The target is a ferritin/DPS domain-containing protein from Caudoviricetes, possibly just one domain of it.

Target sequence: MVTIQEETAVKMRSLLASLTVFYQKTHVYHWDLVGRSFNQLHAFFEELYNEAVKNTDAVAERLRQANIRTNLSLTEAVRLSGVEDDVSAESDEEMVTDLIRSLAILTALQTEIFMEANDANDYVTADLMTQLTKQADFNSWFLTSWKENR

Starting minibinder sequence: SNKEQAKELIKAVKELEKAGAKDQNQLDAVLSWLESKYNDDEFDDDDPLAQFMLDMIAEFVEKKKEKLAQ

Predicted structure:
């Protein structure tokens, strides 16, 4: 049976919540996007929220392997999330800036979980955090590069 | 084609990593994305997002090559 330390499990629920808010935010930006880069960003935001859904499944499955219930209603997701439930961005540049900030919040939490899991010899959880961080690093690079080439 | 460009960029990123180019974490992230998409045969020539991302990666690679040459 998989054992996850209680402190780490709390952070993993916060990560699950943060990913939930992130995919809704990215989904809204996908719907509302306007601008000259519409075709590229519209498709990229779709990849982002689809990737976020797959990542929520991976984090939730890891918690379940440790017999930890997720119990994540939408109200709880907003409450526990480090990513803000705010979709007020209107321009493509504002949306991109907000997503870069959101990715940094996800990466910071993933790093904390990685360090605790690694210290506890929970290498499977640590490996999952590494995979999520590689994805976030690429996404952040893409969005930052898009913003610089405007 | 997008698949051929991806294959050339994978090779170029690996060469940059071997040569010690700066920002190894970014190079690793770009390489991981390229290899995942390439191995899953996800580079369609009709995909404008793929073209756009490959062009941005190409520019990134050229900037890294220029810095190594200095």
């Amino acid at each position: 049976m998989v054992t996850i330390q209680e402190e780490t499990a709390v952070k993993m629920r916060s990560l699950l919540a943060s990913l939930t808010v992130f995919y809704q935010k990215t989904h809204v930006y996908h719907w509302d996007l306007v601008g000259r880069s519409f075709n590229q960003l519209h498709a990229f935001f779709e990849e982002l929220y689809n990737e976020a859904v797959k990542n929520t499944d991976a984090v939730a499955e890891r918690l379940r392997q440790a017999n930890i219930r997720t119990n994540l209603s939408l109200t709880e997701a907003v409450r526990l999330s480090g990513v803000e439930d705010d979709v007020s961005a209107e321009s493509d540049e504002e949306m991109v800036t907000d997503l870069i900030r959101s990715l940094a919040i996800l990466t910071a939490l993933q790093t904390e979980i990685f360090m605790e899991a690694n210290d506890a010899n929970d290498y499977v959880t640590a490996d999952l955090m590494t995979q999520l961080t590689k994805q976030a690093d690429f996404n952040s690079w893409f969005l930052t590069s898009w913003k610089e080439n405007r | 084609s997008n698949k051929e460009q991806a294959k050339e960029l994978i090779k170029a990123v690996k060469e940059l990593e071997k040569a010690g180019a700066k920002d190894q974490n970014q190079l690793d992230a770009v390489l991981s994305w390229l290899e995942s998409k390439y191995n899953d045969d996800e580079f369609d020539d009709d995909d404008p997002l793929a073209q756009f991302m490959l062009d941005m990666i190409a520019e990134f690679v050229e900037k890294k090559k220029e810095k190594l040459a200095q």

Every effect described here comes from comparing computer-predicted complexes, so neither the structures nor the outcomes are measured.

## Position 59

What does Glu59Tyr do in the binder's third helix? The predicted effect is negative, and the starting design remains the baseline. Glu59 hydrogen-bonds to the target's Asn149, while the mutant cannot be placed on the target with confidence. A bulky, rigid ring may fit poorly where the flexible glutamate lies.

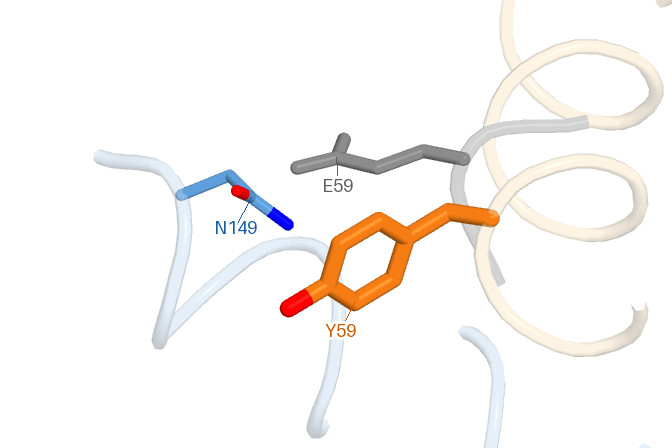
Glu59Tyr is shown beside the target's Asn149, with the old side chain gray, the new one orange and target residues blue. Only one of the repeated predictions is pictured each time, with dashes for its possible hydrogen bonds; the description keeps to bonds found in a majority of the models.

## Position 50

What about Ala50Tyr, on the same helix? Here the predicted effect is positive, and the mutant becomes the baseline. Alanine makes no lasting contact, but tyrosine hydrogen-bonds to the target's Glu47. Its length and hydroxyl group probably let it reach a carboxylate that a methyl group cannot use.

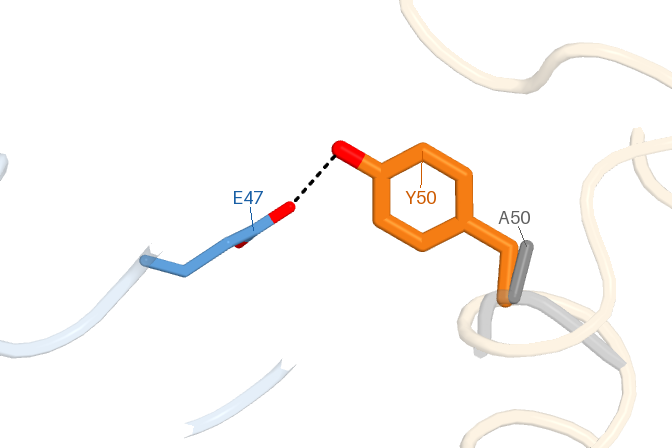
Ala50Tyr is shown with the target's Glu47.

## Along the third helix

How do Leu49Phe, Tyr50Asn, Glu59Asn and Phe60Ile fare together? Their predicted effect is strongly negative, so the baseline stays. In the baseline, Leu49 rests against the target's Gln40, Ala43, Phe44 and Glu47, Tyr50 bonds to Glu47, Glu59 only grazes Asn149, and Phe60 leans on Trp141. The mutant has no reliable placement. Crowding at 49 or the shorter reach at 50 could contribute, but neither is tested alone.

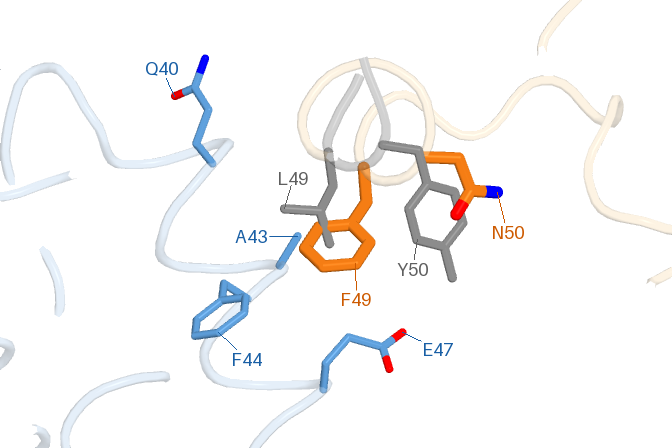
Leu49Phe and Tyr50Asn are shown with the target's Gln40, Ala43, Phe44 and Glu47.

## Positions 30 and 56

What happens with Val30Met and Met56Arg? The pair has a large negative predicted effect and is dropped. Val30, on the second helix, touches the target's Trp141, and Met56 lies against its Phe142, Ser145 and Trp146. The mutant's position is uncertain. Burying arginine's charge in this largely aromatic patch may be costly, though the longer side chain at 30 could also interfere.

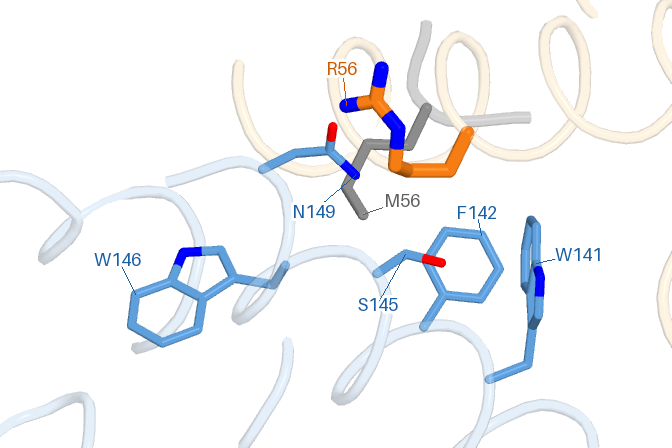
Met56Arg is shown with the target's Trp141, Phe142, Ser145, Trp146 and Asn149.

## Positions 52 and 53

How does the binder respond to Phe52Asn with Met53Phe? The predicted effect is sharply negative, and the baseline is unchanged. Phe52 covers the target's Gln40, Phe142 and Trp146, while Met53 nestles among its Phe44, Phe138 and Phe142. No dependable arrangement emerges for the mutant. Asparagine offers little nonpolar surface, and a stiff ring may not follow the contours that methionine does; either could matter.

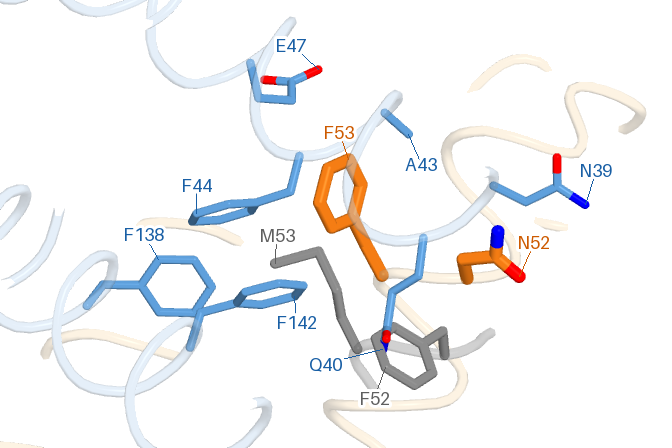
Phe52Asn and Met53Phe are shown with the target's Asn39, Gln40, Ala43, Phe44, Glu47, Phe138 and Phe142.

## Positions 33 and 52

What comes of Trp33Tyr plus Phe52Gly? This mutant is set aside, with a strongly negative predicted effect. Trp33, on the second helix, meets the target's Phe138 in the baseline, but the mutant's contacts cannot be read with confidence. Glycine removes the ring at 52 and tends to destabilize helices, which makes it a plausible cause. Tyrosine's share is unknown.

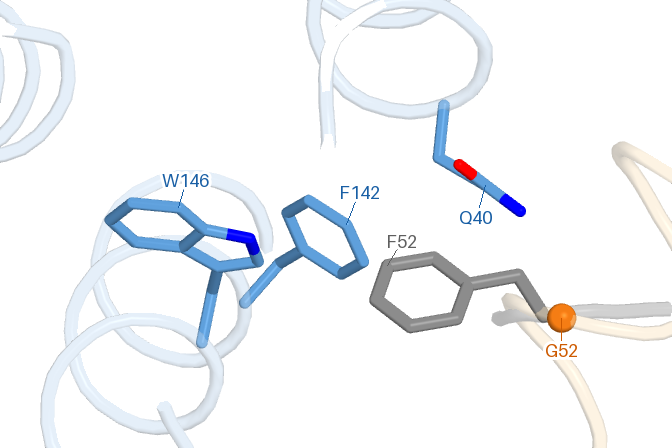
Phe52Gly is shown with the target's Gln40, Phe142 and Trp146, with the mutant laid onto the baseline's pose.

## The first and second helices

What do Lys11Glu, Ala29Ser, Val30Ala and Trp33Lys do as a group? The predicted effect is heavily negative, and none is kept. Lys11, on the first helix, has no regular target partner. Ala29 sits against the target's Asp137 and Phe138, Val30 against Trp141, and Trp33 against Phe138. The mutant finds no trustworthy fit, perhaps because the second helix now presents smaller or more polar groups to those rings.

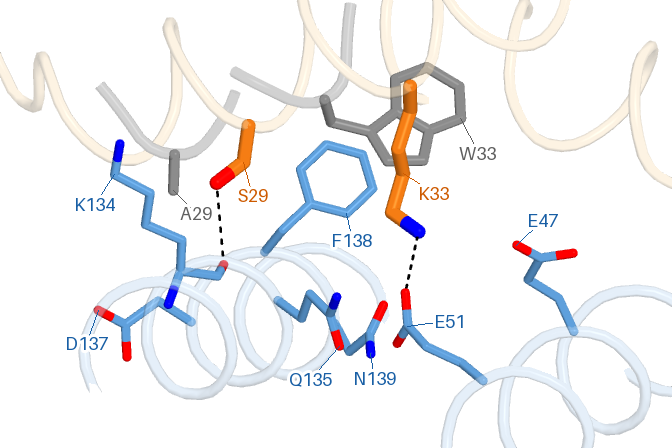
Ala29Ser and Trp33Lys are shown with the target's Glu47, Glu51, Lys134, Gln135, Asp137, Phe138 and Asn139.

## Around the target's Glu47

Where do Lys37Asp, Pro48Leu, Leu49Ile and Tyr50Phe lead? They give a large negative predicted effect, leaving the baseline in place. Lys37 forms a salt bridge with the target's Glu47, Tyr50 hydrogen-bonds to it, and Leu49 lies against it and its neighbors; Pro48 makes no consistent contact. The mutant's placement is unresolved. Aspartate would repel Glu47 and phenylalanine lacks the bonding hydroxyl, although the replacements at 48 and 49 may count too.

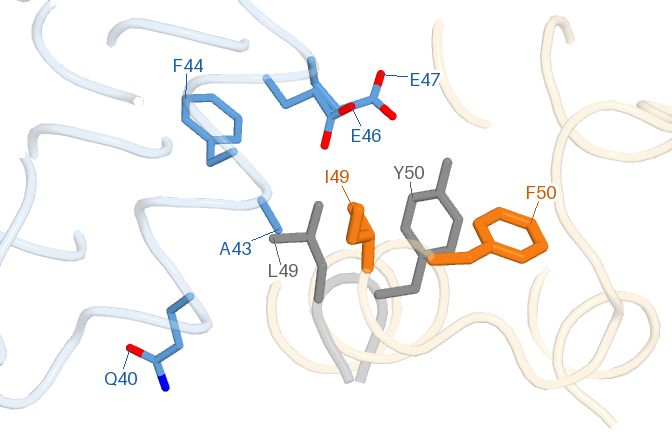
Leu49Ile and Tyr50Phe are shown with the target's Gln40, Ala43, Phe44, Glu46 and Glu47.

## Positions 17 and 33

What follows from Glu17Lys and Trp33Phe? The predicted effect is positive, and both enter the baseline. Position 17, on the first helix, has no steady contact either way, and Phe33 meets the target's Phe138 as tryptophan does. The binder's Ser32 now reaches the target's Lys134, and its Ile57 reaches Phe138. The smaller ring may let the helices settle closer, but the charge reversal at 17 could also help.

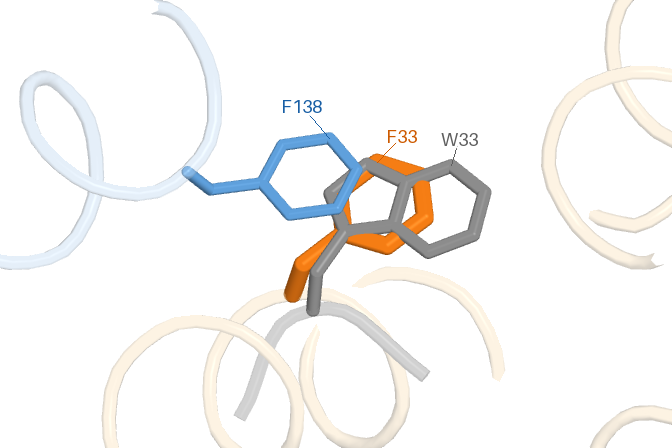
Trp33Phe is shown with the target's Phe138.

## Across all three helices

How does a mutant with Gln5Met, Asp28Glu, Phe60Leu and Lys64Gln compare? Its predicted effect is positive, making it the new baseline. Asp28 hardly reaches the target's Lys134, whereas the longer Glu28 lies against it and forms a salt bridge. Leu60 keeps the contact with the target's Trp141, which the binder's Met56 now touches as well. Positions 5 and 64 have no stable partner before or after. The bridge and the closer packing are both candidate explanations.

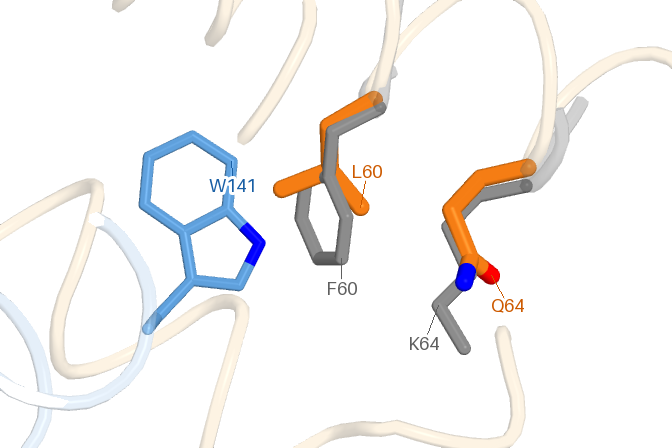
Phe60Leu and Lys64Gln are shown with the target's Trp141.

## Positions 33, 50, 59 and 60

What is the result of Phe33Ala, Tyr50Asn, Glu59Asp and Leu60Phe? The predicted effect is strongly negative, and the baseline holds. Ala33 still touches the target's Phe138, though with much less surface to offer. Asn50 loses tyrosine's bond and packing with the target's Glu47, and Asp59 loses a faint contact with Asn149. Phe60 stays on the target's Trp141, but the binder's Met56 leaves it. These losses may add up.

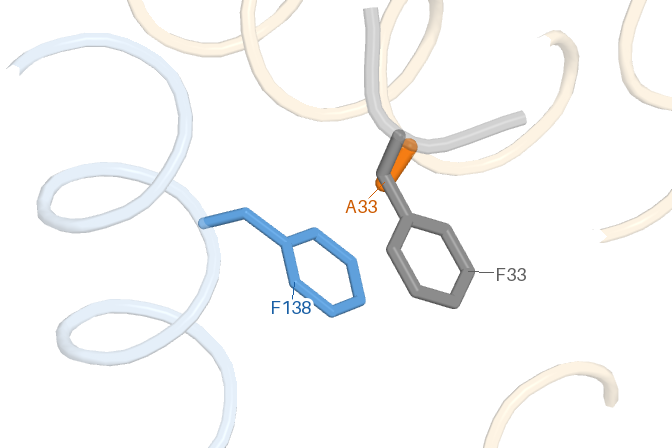
Phe33Ala is shown with the target's Phe138.

## Position 59 alone

What does Glu59Asn do by itself? The predicted effect is essentially neutral, so the baseline keeps glutamate. Glu59 only brushes the target's Asn149, and asparagine makes no persistent contact. That link appears to contribute little in this design.

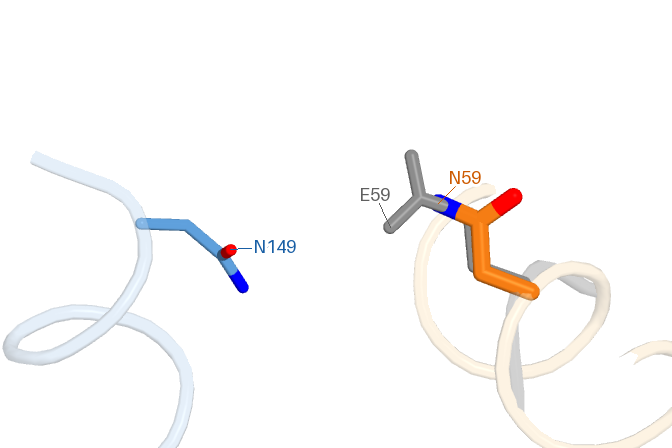
Glu59Asn is shown with the target's Asn149.

## A loop and position 59

And if Glu59Asn comes with Asp41Gly? The predicted effect is positive, and both are carried forward. Asn59 again gives up the light touch on the target's Asn149, while position 41, in a binder loop, has no steady contact in either form. Since Glu59Asn alone is neutral on the same baseline, the gain probably depends on glycine. The contacts do not explain it, though glycine may ease the loop's turn.

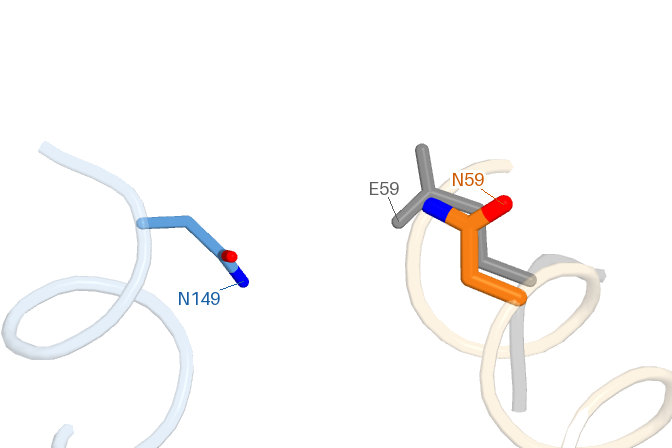
Glu59Asn is shown beside the target's Asn149.

## Positions 26 and 29

What do Gln26Asp and Ala29Ile bring to the second helix? Their predicted effect is positive, and the baseline takes both. Asp26 lies against the target's Trp141, as glutamine does. Ile29 keeps alanine's contacts with the target's Asp137 and Phe138, and the binder's Val30 regains its contact with Trp141. Meanwhile, binder positions 28, 29 and 32 all lose their hold on the target's Lys134, salt bridge included. Fuller nonpolar packing may outweigh that loss, but the replacements are not tested separately.

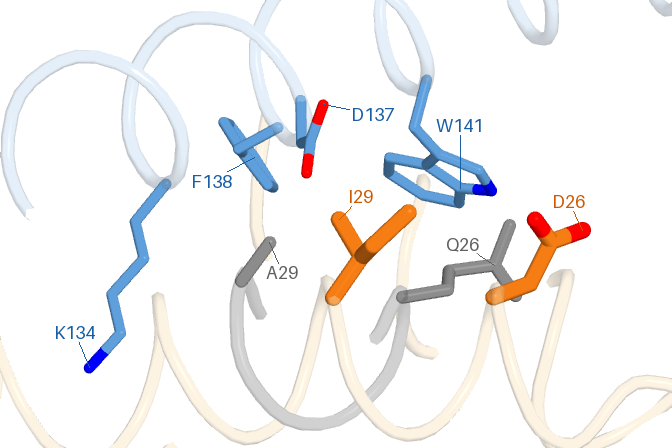
Gln26Asp and Ala29Ile are shown with the target's Lys134, Asp137, Phe138 and Trp141.

## Positions 33 and 50

How do Phe33Val and Tyr50Leu perform? A large negative predicted effect keeps them out of the baseline. Val33 still meets the target's Phe138, but without a ring. Tyr50 by now only skims the target's Glu47, and leucine has no regular contact. This mutant cannot show which replacement matters more.

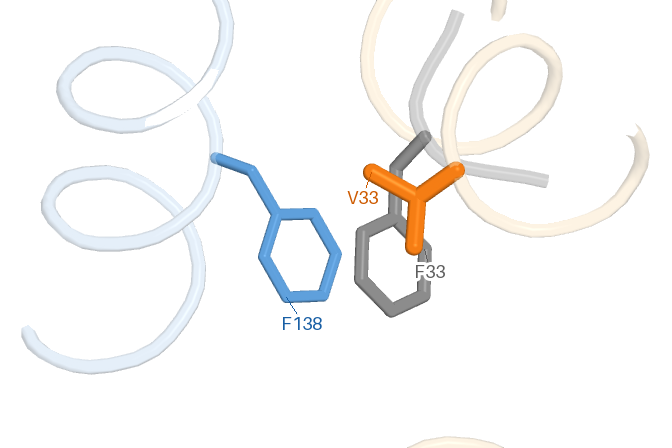
Phe33Val is shown with the target's Phe138.

## Position 33 alone

What happens when Phe33Val is the only replacement? The predicted effect is again strongly negative, and the baseline retains Phe33. Valine is therefore enough to account for the previous result, although it still touches the target's Phe138. Short and branched, it probably fills the space less well than a broad ring and may also weaken the helix. Keeping a contact does not guarantee keeping its value.

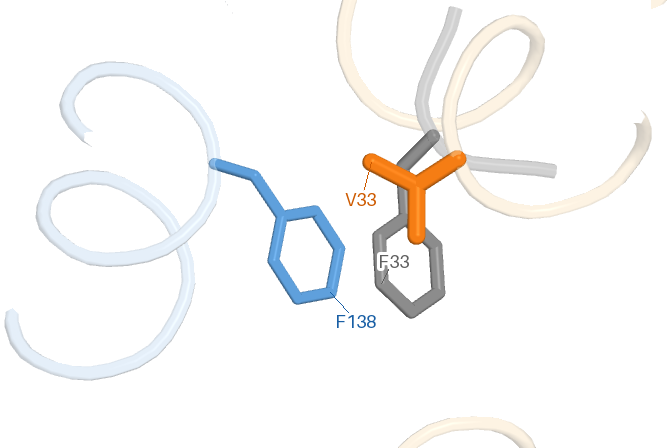
Phe33Val alone is shown with the target's Phe138.

## Positions 32, 33, 52 and 59

What about Ser32Gln, Phe33Asn, Phe52Gln and Asn59His? The predicted effect is markedly negative, so the baseline stands. Position 32 stays at the fringe of the target's Lys134, Asn33 still touches Phe138, and His59 loses a marginal contact with Asn149. Position 52 shifts from the target's Gln40 and Phe142 to its Asn39 and Ala43. The binder's Leu49 also parts from the target's Phe44, and its Met56 from Trp141 and Ser145. Exchanging both rings for polar amides probably loosens the hydrophobic center.

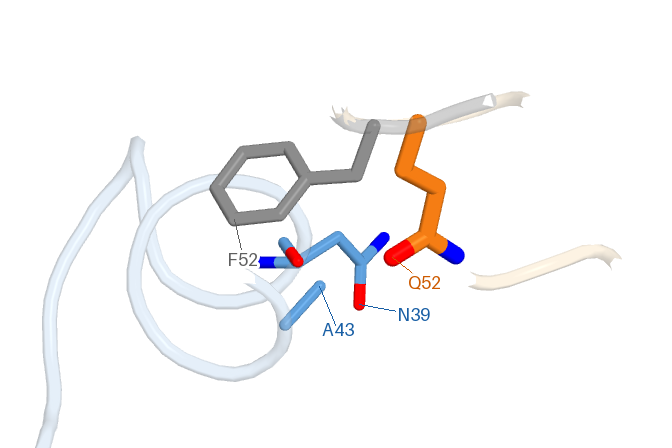
Phe52Gln is shown with the target's Asn39 and Ala43, with the baseline binder laid onto the mutant's pose.

## What the predictions favor

The best design overall is the baseline reached with Gln26Asp and Ala29Ile. It also carries Gln5Met, Glu17Lys, Asp28Glu, Trp33Phe, Asp41Gly, Ala50Tyr, Glu59Asn, Phe60Leu and Lys64Gln. It is predicted to be far better than the start, and its interface is modelled with confidence.

Final sequence: SNKEMAKELIKAVKELKKAGAKDQNDLEIVLSFLESKYNDGEFDDDDPLYQFMLDMIANLVEKQKEKLAQ

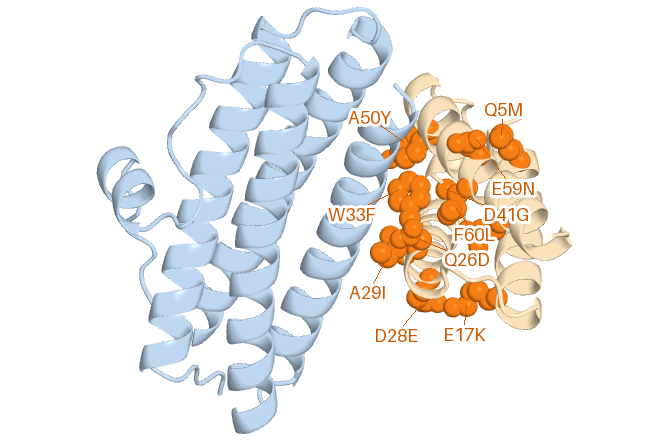
The whole final complex is shown with the target pale blue, the binder pale orange and the side chains that differ from the start as orange spheres.

The predictions favor a close nonpolar cover over the target's helical patch of Phe44, Phe138, Trp141 and Phe142. On the binder's second helix, Ile29 and Phe33 meet Phe138, while Asp26 and Val30 meet Trp141. The clearest preference is at 33, where phenylalanine does far better than valine.

On the third helix, the favored design keeps Leu49 against the target's Ala43, Phe44 and Glu47, and Phe52 against Gln40 and Phe142. Flexible Met53 and Met56 lie among the target's rings, with Ile57 and Leu60 completing the cover of Trp141. Replacements along this face come only in groups, so individual requirements are less certain.

Polar contacts at the edge seem more adaptable. Tyrosine is favored over alanine at binder position 50, near the target's Glu47, although its hydrogen bond fades in later designs. The salt bridge to the target's Lys134 can go, and the binder's Lys63 ends up bonding to Asn149. Glycine appears helpful at loop position 41, at least alongside Asn59.

The predictions argue against tyrosine at binder position 59 and valine at 33. More tentatively, they discourage small or polar side chains at 33 and 52, a charge at 56, and an acidic residue at 37 facing the target's Glu47.